Student: The target is the biotin carboxyl carrier protein of acetyl-CoA carboxylase: MSQQDIQAPFPGVFYRRPSPDKPPFVEEGQQVETDSVIGLLEVMKQFFELKTDEAGTITAFQVEEETVVEAGQSIAVLEVK

The starting minibinder is: SPRKKRNEMQLRLVDFLIKSIENGDDPEIFRRLAPFLAAMLEAFLAQVQKQSGPDAAELEAKTRKALALVRQIIREAQQ

Predicted complex (target, then binder):
Amino acid sequence: MSQQDIQAPFPGVFYRRPSPDKPPFVEEGQQVETDSVIGLLEVMKQFFELKTDEAGTITAFQVEEETVVEAGQSIAVLEVK
Amino acid sequence: SPRKKRNEMQLRLVDFLIKSIENGDDPEIFRRLAPFLAAMLEAFLAQVQKQSGPDAAELEAKTRKALALVRQIIREAQQ
Repeated sequence: MSQQDIQAPFPGVFYRRPSPDKPPFVEEGQQVETDSVIGLLEVMKQFFELKTDEAGTITAFQVEEETVVEAGQSIAVLEVK
Repeated sequence: SPRKKRNEMQLRLVDFLIKSIENGDDPEIFRRLAPFLAAMLEAFLAQVQKQSGPDAAELEAKTRKALALVRQIIREAQQ
């Protein structure tokens, strides 16, 4: 098994959920598939989906909802089995 | 791969920038953010120039186009 950091591909504001009224896309400890959406990055009012590139378990989120992130910043940890 | 997913998201952002600038959308916002956008696009270019393959070539070409558009915004703001 191995750990991967899911990193921000560019700076933006990070969101864990599709809207304030909805639950997060995924919770810590949740199993995900390839191309699962784990959050959004907002740049200039445009939202970009952050997706996994492998199946595994999201073991941690490294940033809080509505936090400004920088390019290369670790957003979440994916454990690949 | 993580590189492939990163390139895909970067390409979506670059496509958005090109379309928005060419349509004249939100010109005050683009003028204010142009130095930041240029620095970001320069970093994309530096990263993708180290890659090969058709996906990298597309990202590189569109990043150069977006950067040229953003640099023109900067030049016009200095006049």

Tutor: All structures, and all judgments of whether a change helps binding, are computed rather than measured.

Student: In the first trial, does the binder gain or lose affinity with K5R?

Tutor: It gains predicted affinity and becomes the running best. Arginine keeps lysine's salt bridge to target D35 and adds a hydrogen bond to the target's T52 backbone. Its broader charged tip probably serves both partners at once.

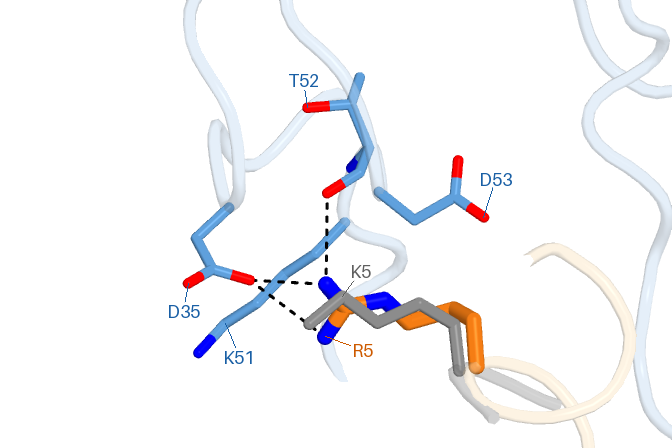
K5R, with the old side chain gray, the new one orange, and target D35, T52 and D53 blue. In every panel, a dashed line is a polar contact in that particular model; the text goes by what most predictions agree on, which may be fewer bonds.

Student: Is R5Y/L13V/F44W neutral for binding?

Tutor: No, it's predicted to be very detrimental. Beforehand, R5 pairs with target D35, L13 nestles against target F10, V43 and F48, and F44 also meets F10. The variant has no reliable bound structure, so the cause is unclear.

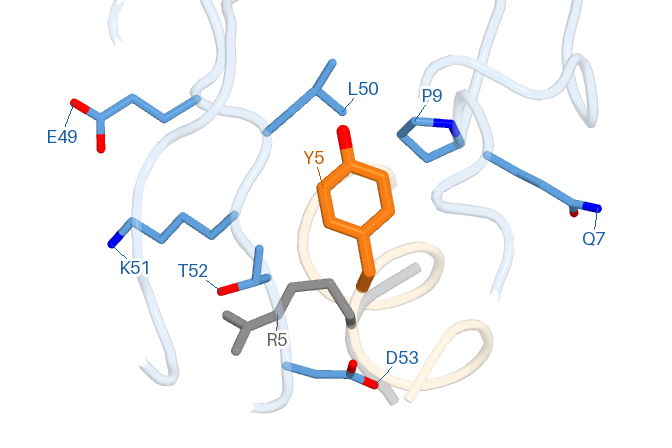
R5Y, overlaid on the earlier pose, near target K51, T52 and D53.

Student: If S1L/R5A/F16R were the only difference from the running best, would binding stay the same?

Tutor: No, predicted binding would fall sharply. The binder's placement becomes uncertain. Alanine cannot form R5's salt bridge, but the other changes may also contribute.

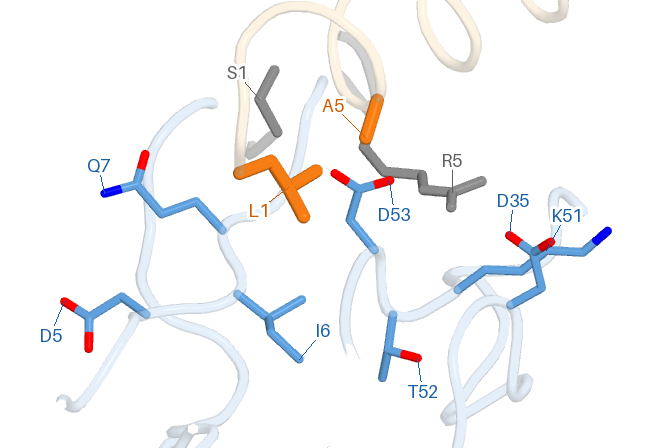
R5A and S1L near target D35, T52 and D53.

Student: Should I expect F16S to leave binding intact?

Tutor: Expect it to worsen. The binder's ring lies against target Q46, whereas serine hydrogen-bonds to it. That bond, plus new contacts from binder I29 to target M44 and K45, apparently cannot replace the aromatic surface.

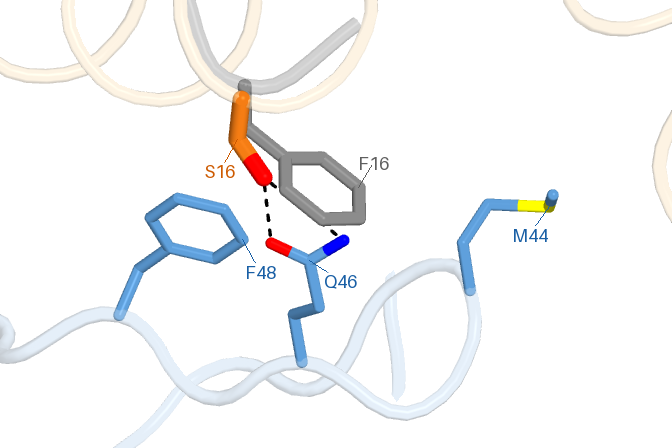
F16S beside target M44, Q46 and F48.

Student: Does Q10W improve affinity?

Tutor: No, predicted affinity drops steeply, and no dependable complex emerges. Binder Q10 hydrogen-bonds to the target's P9 backbone, a link that bulky tryptophan probably cannot reproduce.

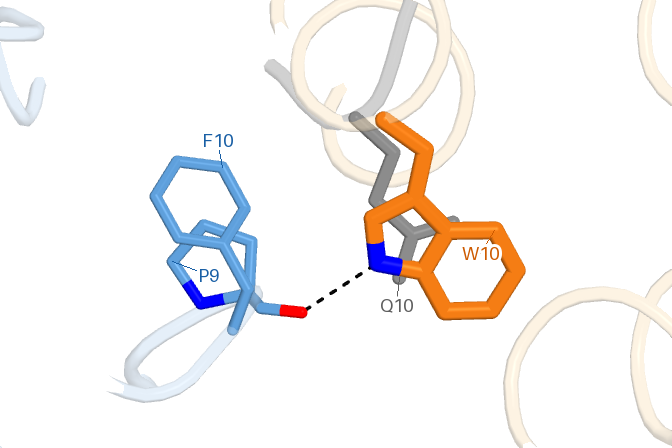
Q10W beside target P9 and F10.

Student: Does L13Y/F30M/L33G lose or gain affinity against the running best?

Tutor: It loses much predicted affinity, leaving its position unresolved. Tyrosine may crowd L13's site among target F10, V43 and F48, while glycine removes a side chain touching target M44. Neither explanation is isolated.

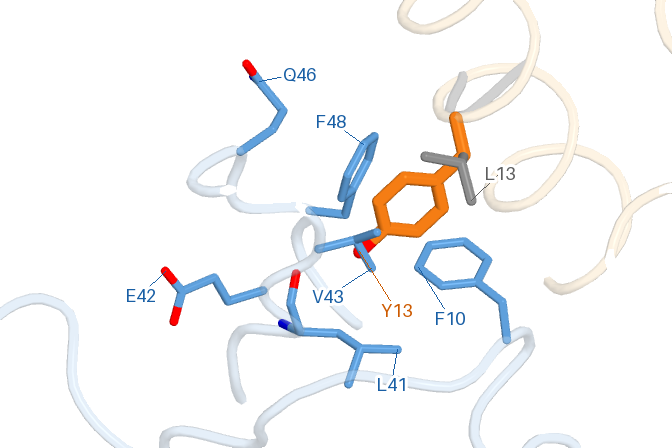
L13Y, overlaid on the earlier pose, among target F10, V43 and F48.

Student: Is R6W a neutral change?

Tutor: Yes, it's predicted to be neutral, so R6 stays. Arginine rests on target P9, and tryptophan also reaches target A8 and G72, but the extra contact brings no evident benefit.

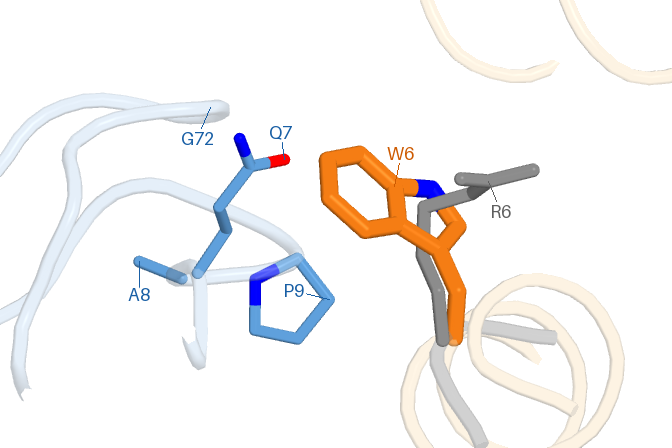
R6W beside target A8, P9 and G72.

Student: With only R5K/F16L, would binding remain the same?

Tutor: No, computed binding would decrease greatly, with no trustworthy pose. This reverses the helpful arginine change and removes the ring beside target Q46, so both may matter.

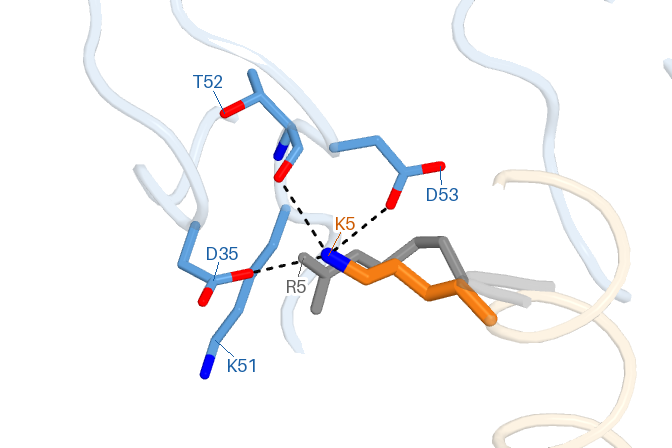
R5K near target D35, T52 and D53.

Student: Should I expect R12Q/A38E to preserve binding or alter it?

Tutor: Expect a large improvement, and both changes enter the running best. Glutamine keeps R12's contact with target F48 while removing a positive charge near target K51, plausibly easing repulsion. Binder position 38 has no lasting target contact before or after, though this trial cannot exclude a contribution.

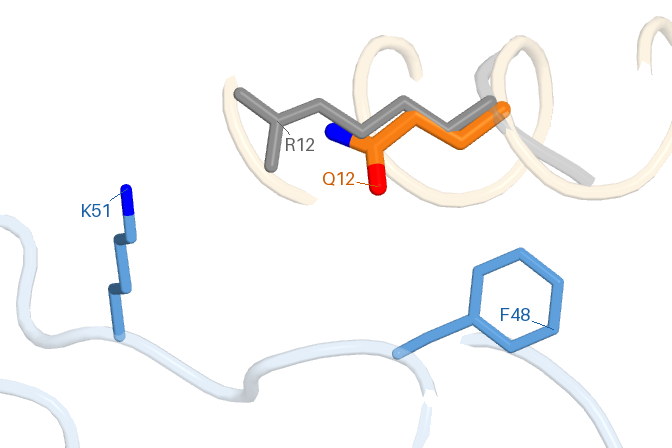
R12Q beside target F48 and K51.

Student: Does F30L raise affinity?

Tutor: No, predicted affinity is steady, and F30 stays. Leucine still touches target M44, which binder F16 and I29 now also contact, while binder R5 loses a salt bridge to target D53. The ring seems dispensable here.

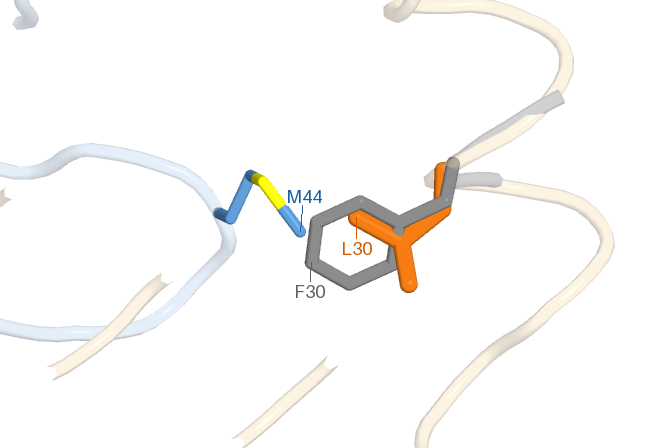
F30L beside target M44.

Student: Does F36L gain or lose affinity?

Tutor: Neither, by prediction, so F36 stays. Leucine gives up the ring's contact with target P11, while binder R5 picks up target K51. The ring's contribution may be small or compensated.

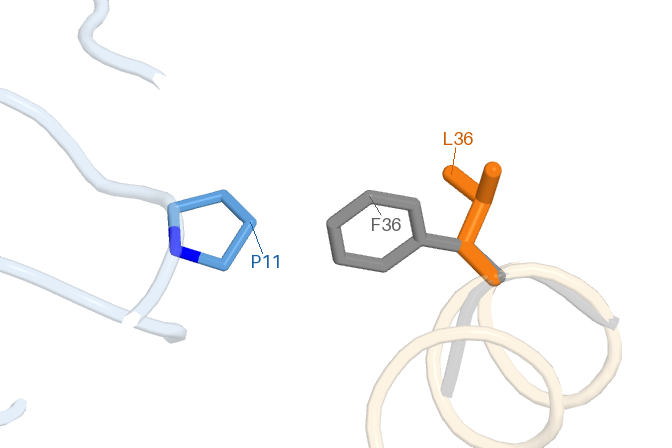
F36L beside target P11.

Student: Is I29G neutral as far as binding goes?

Tutor: No, it's predicted to be beneficial and joins the running best. Both residues, in the binder's second helix, only graze target M44, and binder L37 loses its contact there. These contacts don't explain the gain.

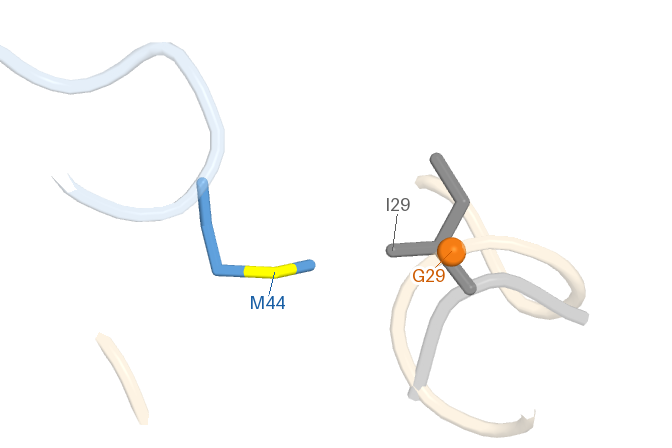
I29G near target M44.

Student: If R5L/L13I/F30W were the only difference, would binding hold?

Tutor: No, modelled binding would drop heavily, with no convincing bound arrangement. Leucine cannot make R5's polar links, and the reshaped side chains at binder positions 13 and 30 may fit poorly. Their effects aren't separable.

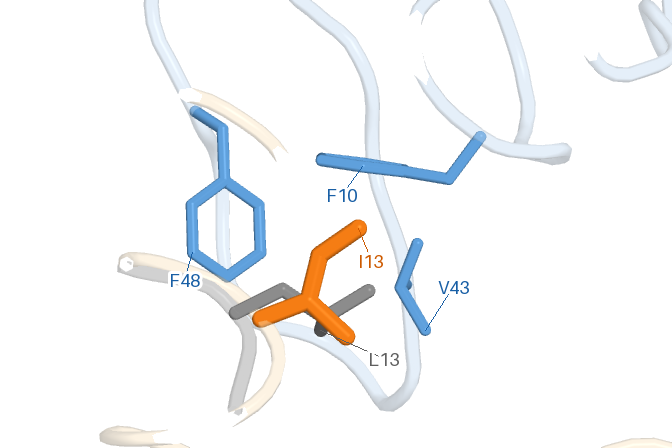
L13I, overlaid on the earlier pose, among target F10, V43 and F48.

Student: Should I expect M9D/Q10F to leave binding intact?

Tutor: Expect it to become much worse. Binder M9 spans target P9, F10, F48, E49 and L50, whereas aspartate retains only P9, probably a poor home for a charge. The new phenylalanine touches target F10 but forfeits glutamine's hydrogen bond. Binder R6 and F44 also lose their contacts.

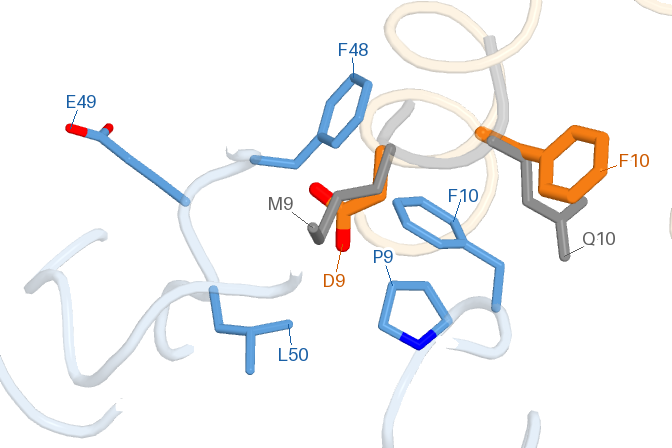
M9D and Q10F near target P9, F10 and F48.

Student: Does F16L alone improve affinity?

Tutor: No, predicted affinity falls sharply. Binder F16 now covers target M44, Q46 and F48, and leucine misses M44. Serine's milder loss, in an earlier background, might reflect its compensating hydrogen bond. Being hydrophobic seems insufficient here.

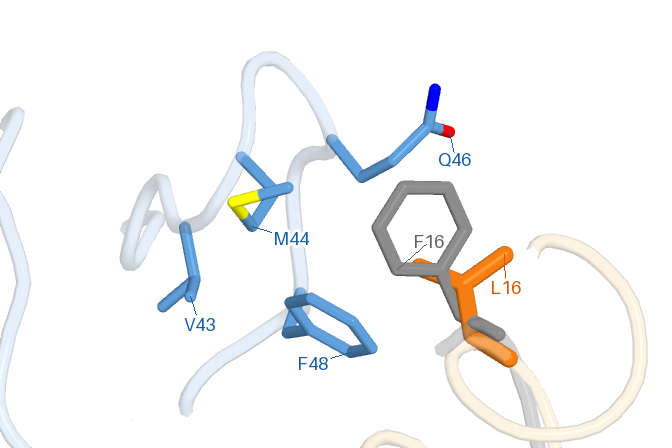
F16L beside target M44, Q46 and F48.

Student: Does P2R/R5Y/F44S lose or gain affinity?

Tutor: It loses a great deal, by prediction. Tyrosine leans on target K51 and D53 without R5's polar links, and serine drops F44's contact with target F10. A backbone hydrogen bond to target D53 merely shifts from binder S1 to R2.

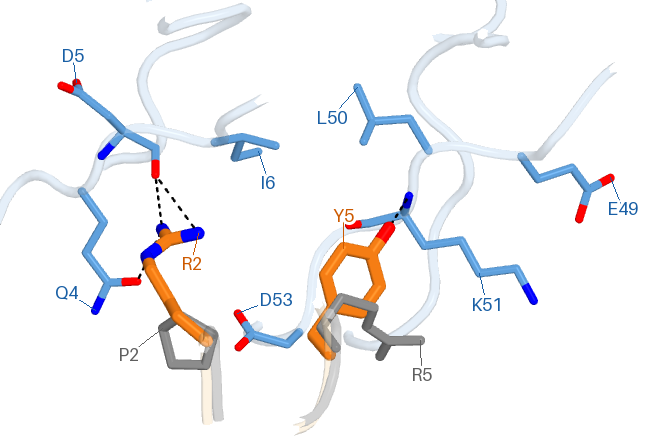
R5Y and P2R near target K51 and D53.

Student: Is P2Q/R5L/F30M neutral?

Tutor: No, it's predicted to be detrimental. Glutamine only brushes the target, methionine still meets target M44, and binder L37 regains contact there. Leucine touches target K51 but lacks arginine's salt bridge and hydrogen bond, the likeliest cost.

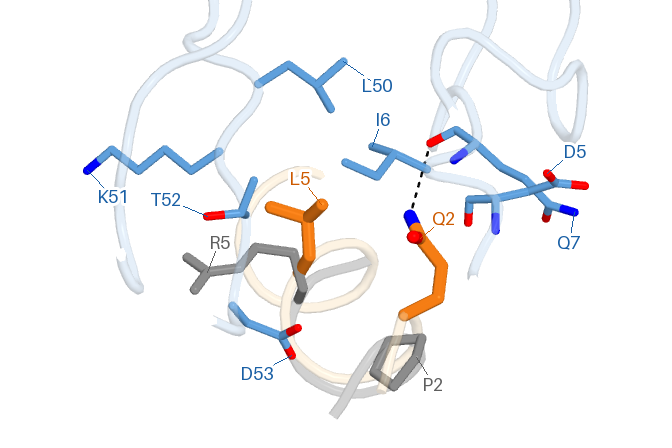
R5L and P2Q near target Q7, K51 and D53.

Student: With only F16Y/F30Y/L33E, would binding remain the same?

Tutor: No, predicted binding would increase, making this the running best. Binder Y16 still covers target Q46 and F48 and now hydrogen-bonds to the target's M44 backbone, while binder Y30 and E33 keep touching M44. Binder L17 and L37 join them, and binder D26 pairs with target K45, though binder S1 loses its bond to target D53. Adding a hydroxyl while keeping the ring at 16 plausibly helps, but credit belongs to the combination.

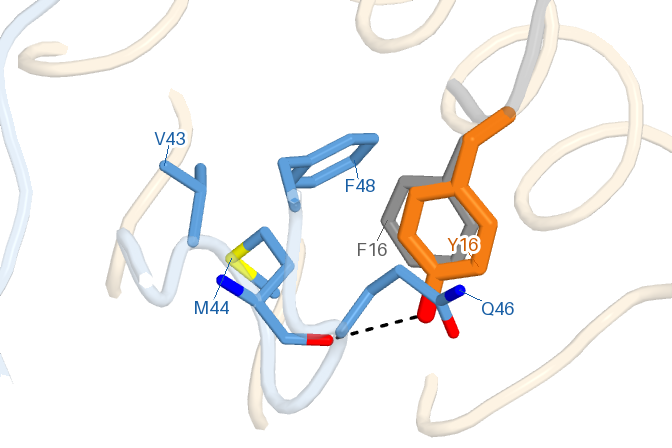
F16Y beside target M44, Q46 and F48.

Student: Which design is best overall?

Tutor: The one carrying K5R/R12Q/F16Y/I29G/F30Y/L33E/A38E, with a confidently modelled interface and far better predicted binding than the start: SPRKRRNEMQLQLVDYLIKSIENGDDPEGYRREAPFLEAMLEAFLAQVQKQSGPDAAELEAKTRKALALVRQIIREAQQ

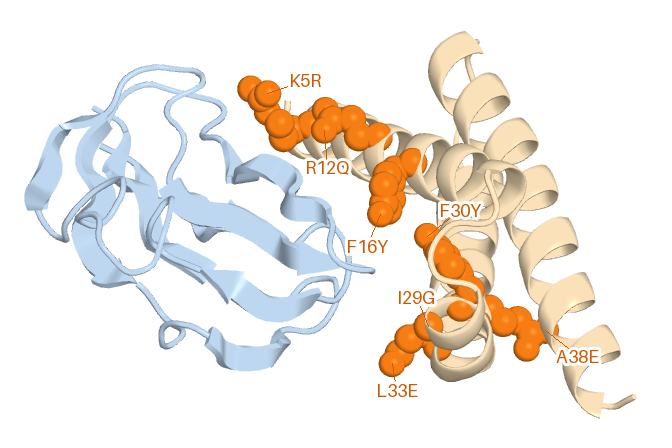
The final complex, with the target pale blue, the binder pale orange, and side chains differing from the start as orange spheres.

Student: What does this target want from a binder?

Tutor: The predictions favor a first helix with arginine at 5 for target D35, D53 and the T52 backbone, methionine at 9 and leucine at 13 for the hydrophobic surface around target F10 and F48, and glutamine at 10 for the target's P9 backbone. They also favor an aromatic ring at 16 and, probably, an uncharged residue at 12 near target K51. Support for positions 9, 12 and 13 comes only from combined changes.

The second helix covers target M44, P11 and F10 and seems more forgiving, accepting leucine at 30 or 36 and preferring glycine to isoleucine at 29. The predictions argue against replacing R5, removing the ring at 16, placing a bulky aromatic at 10 or, less certainly, putting a charge at 9.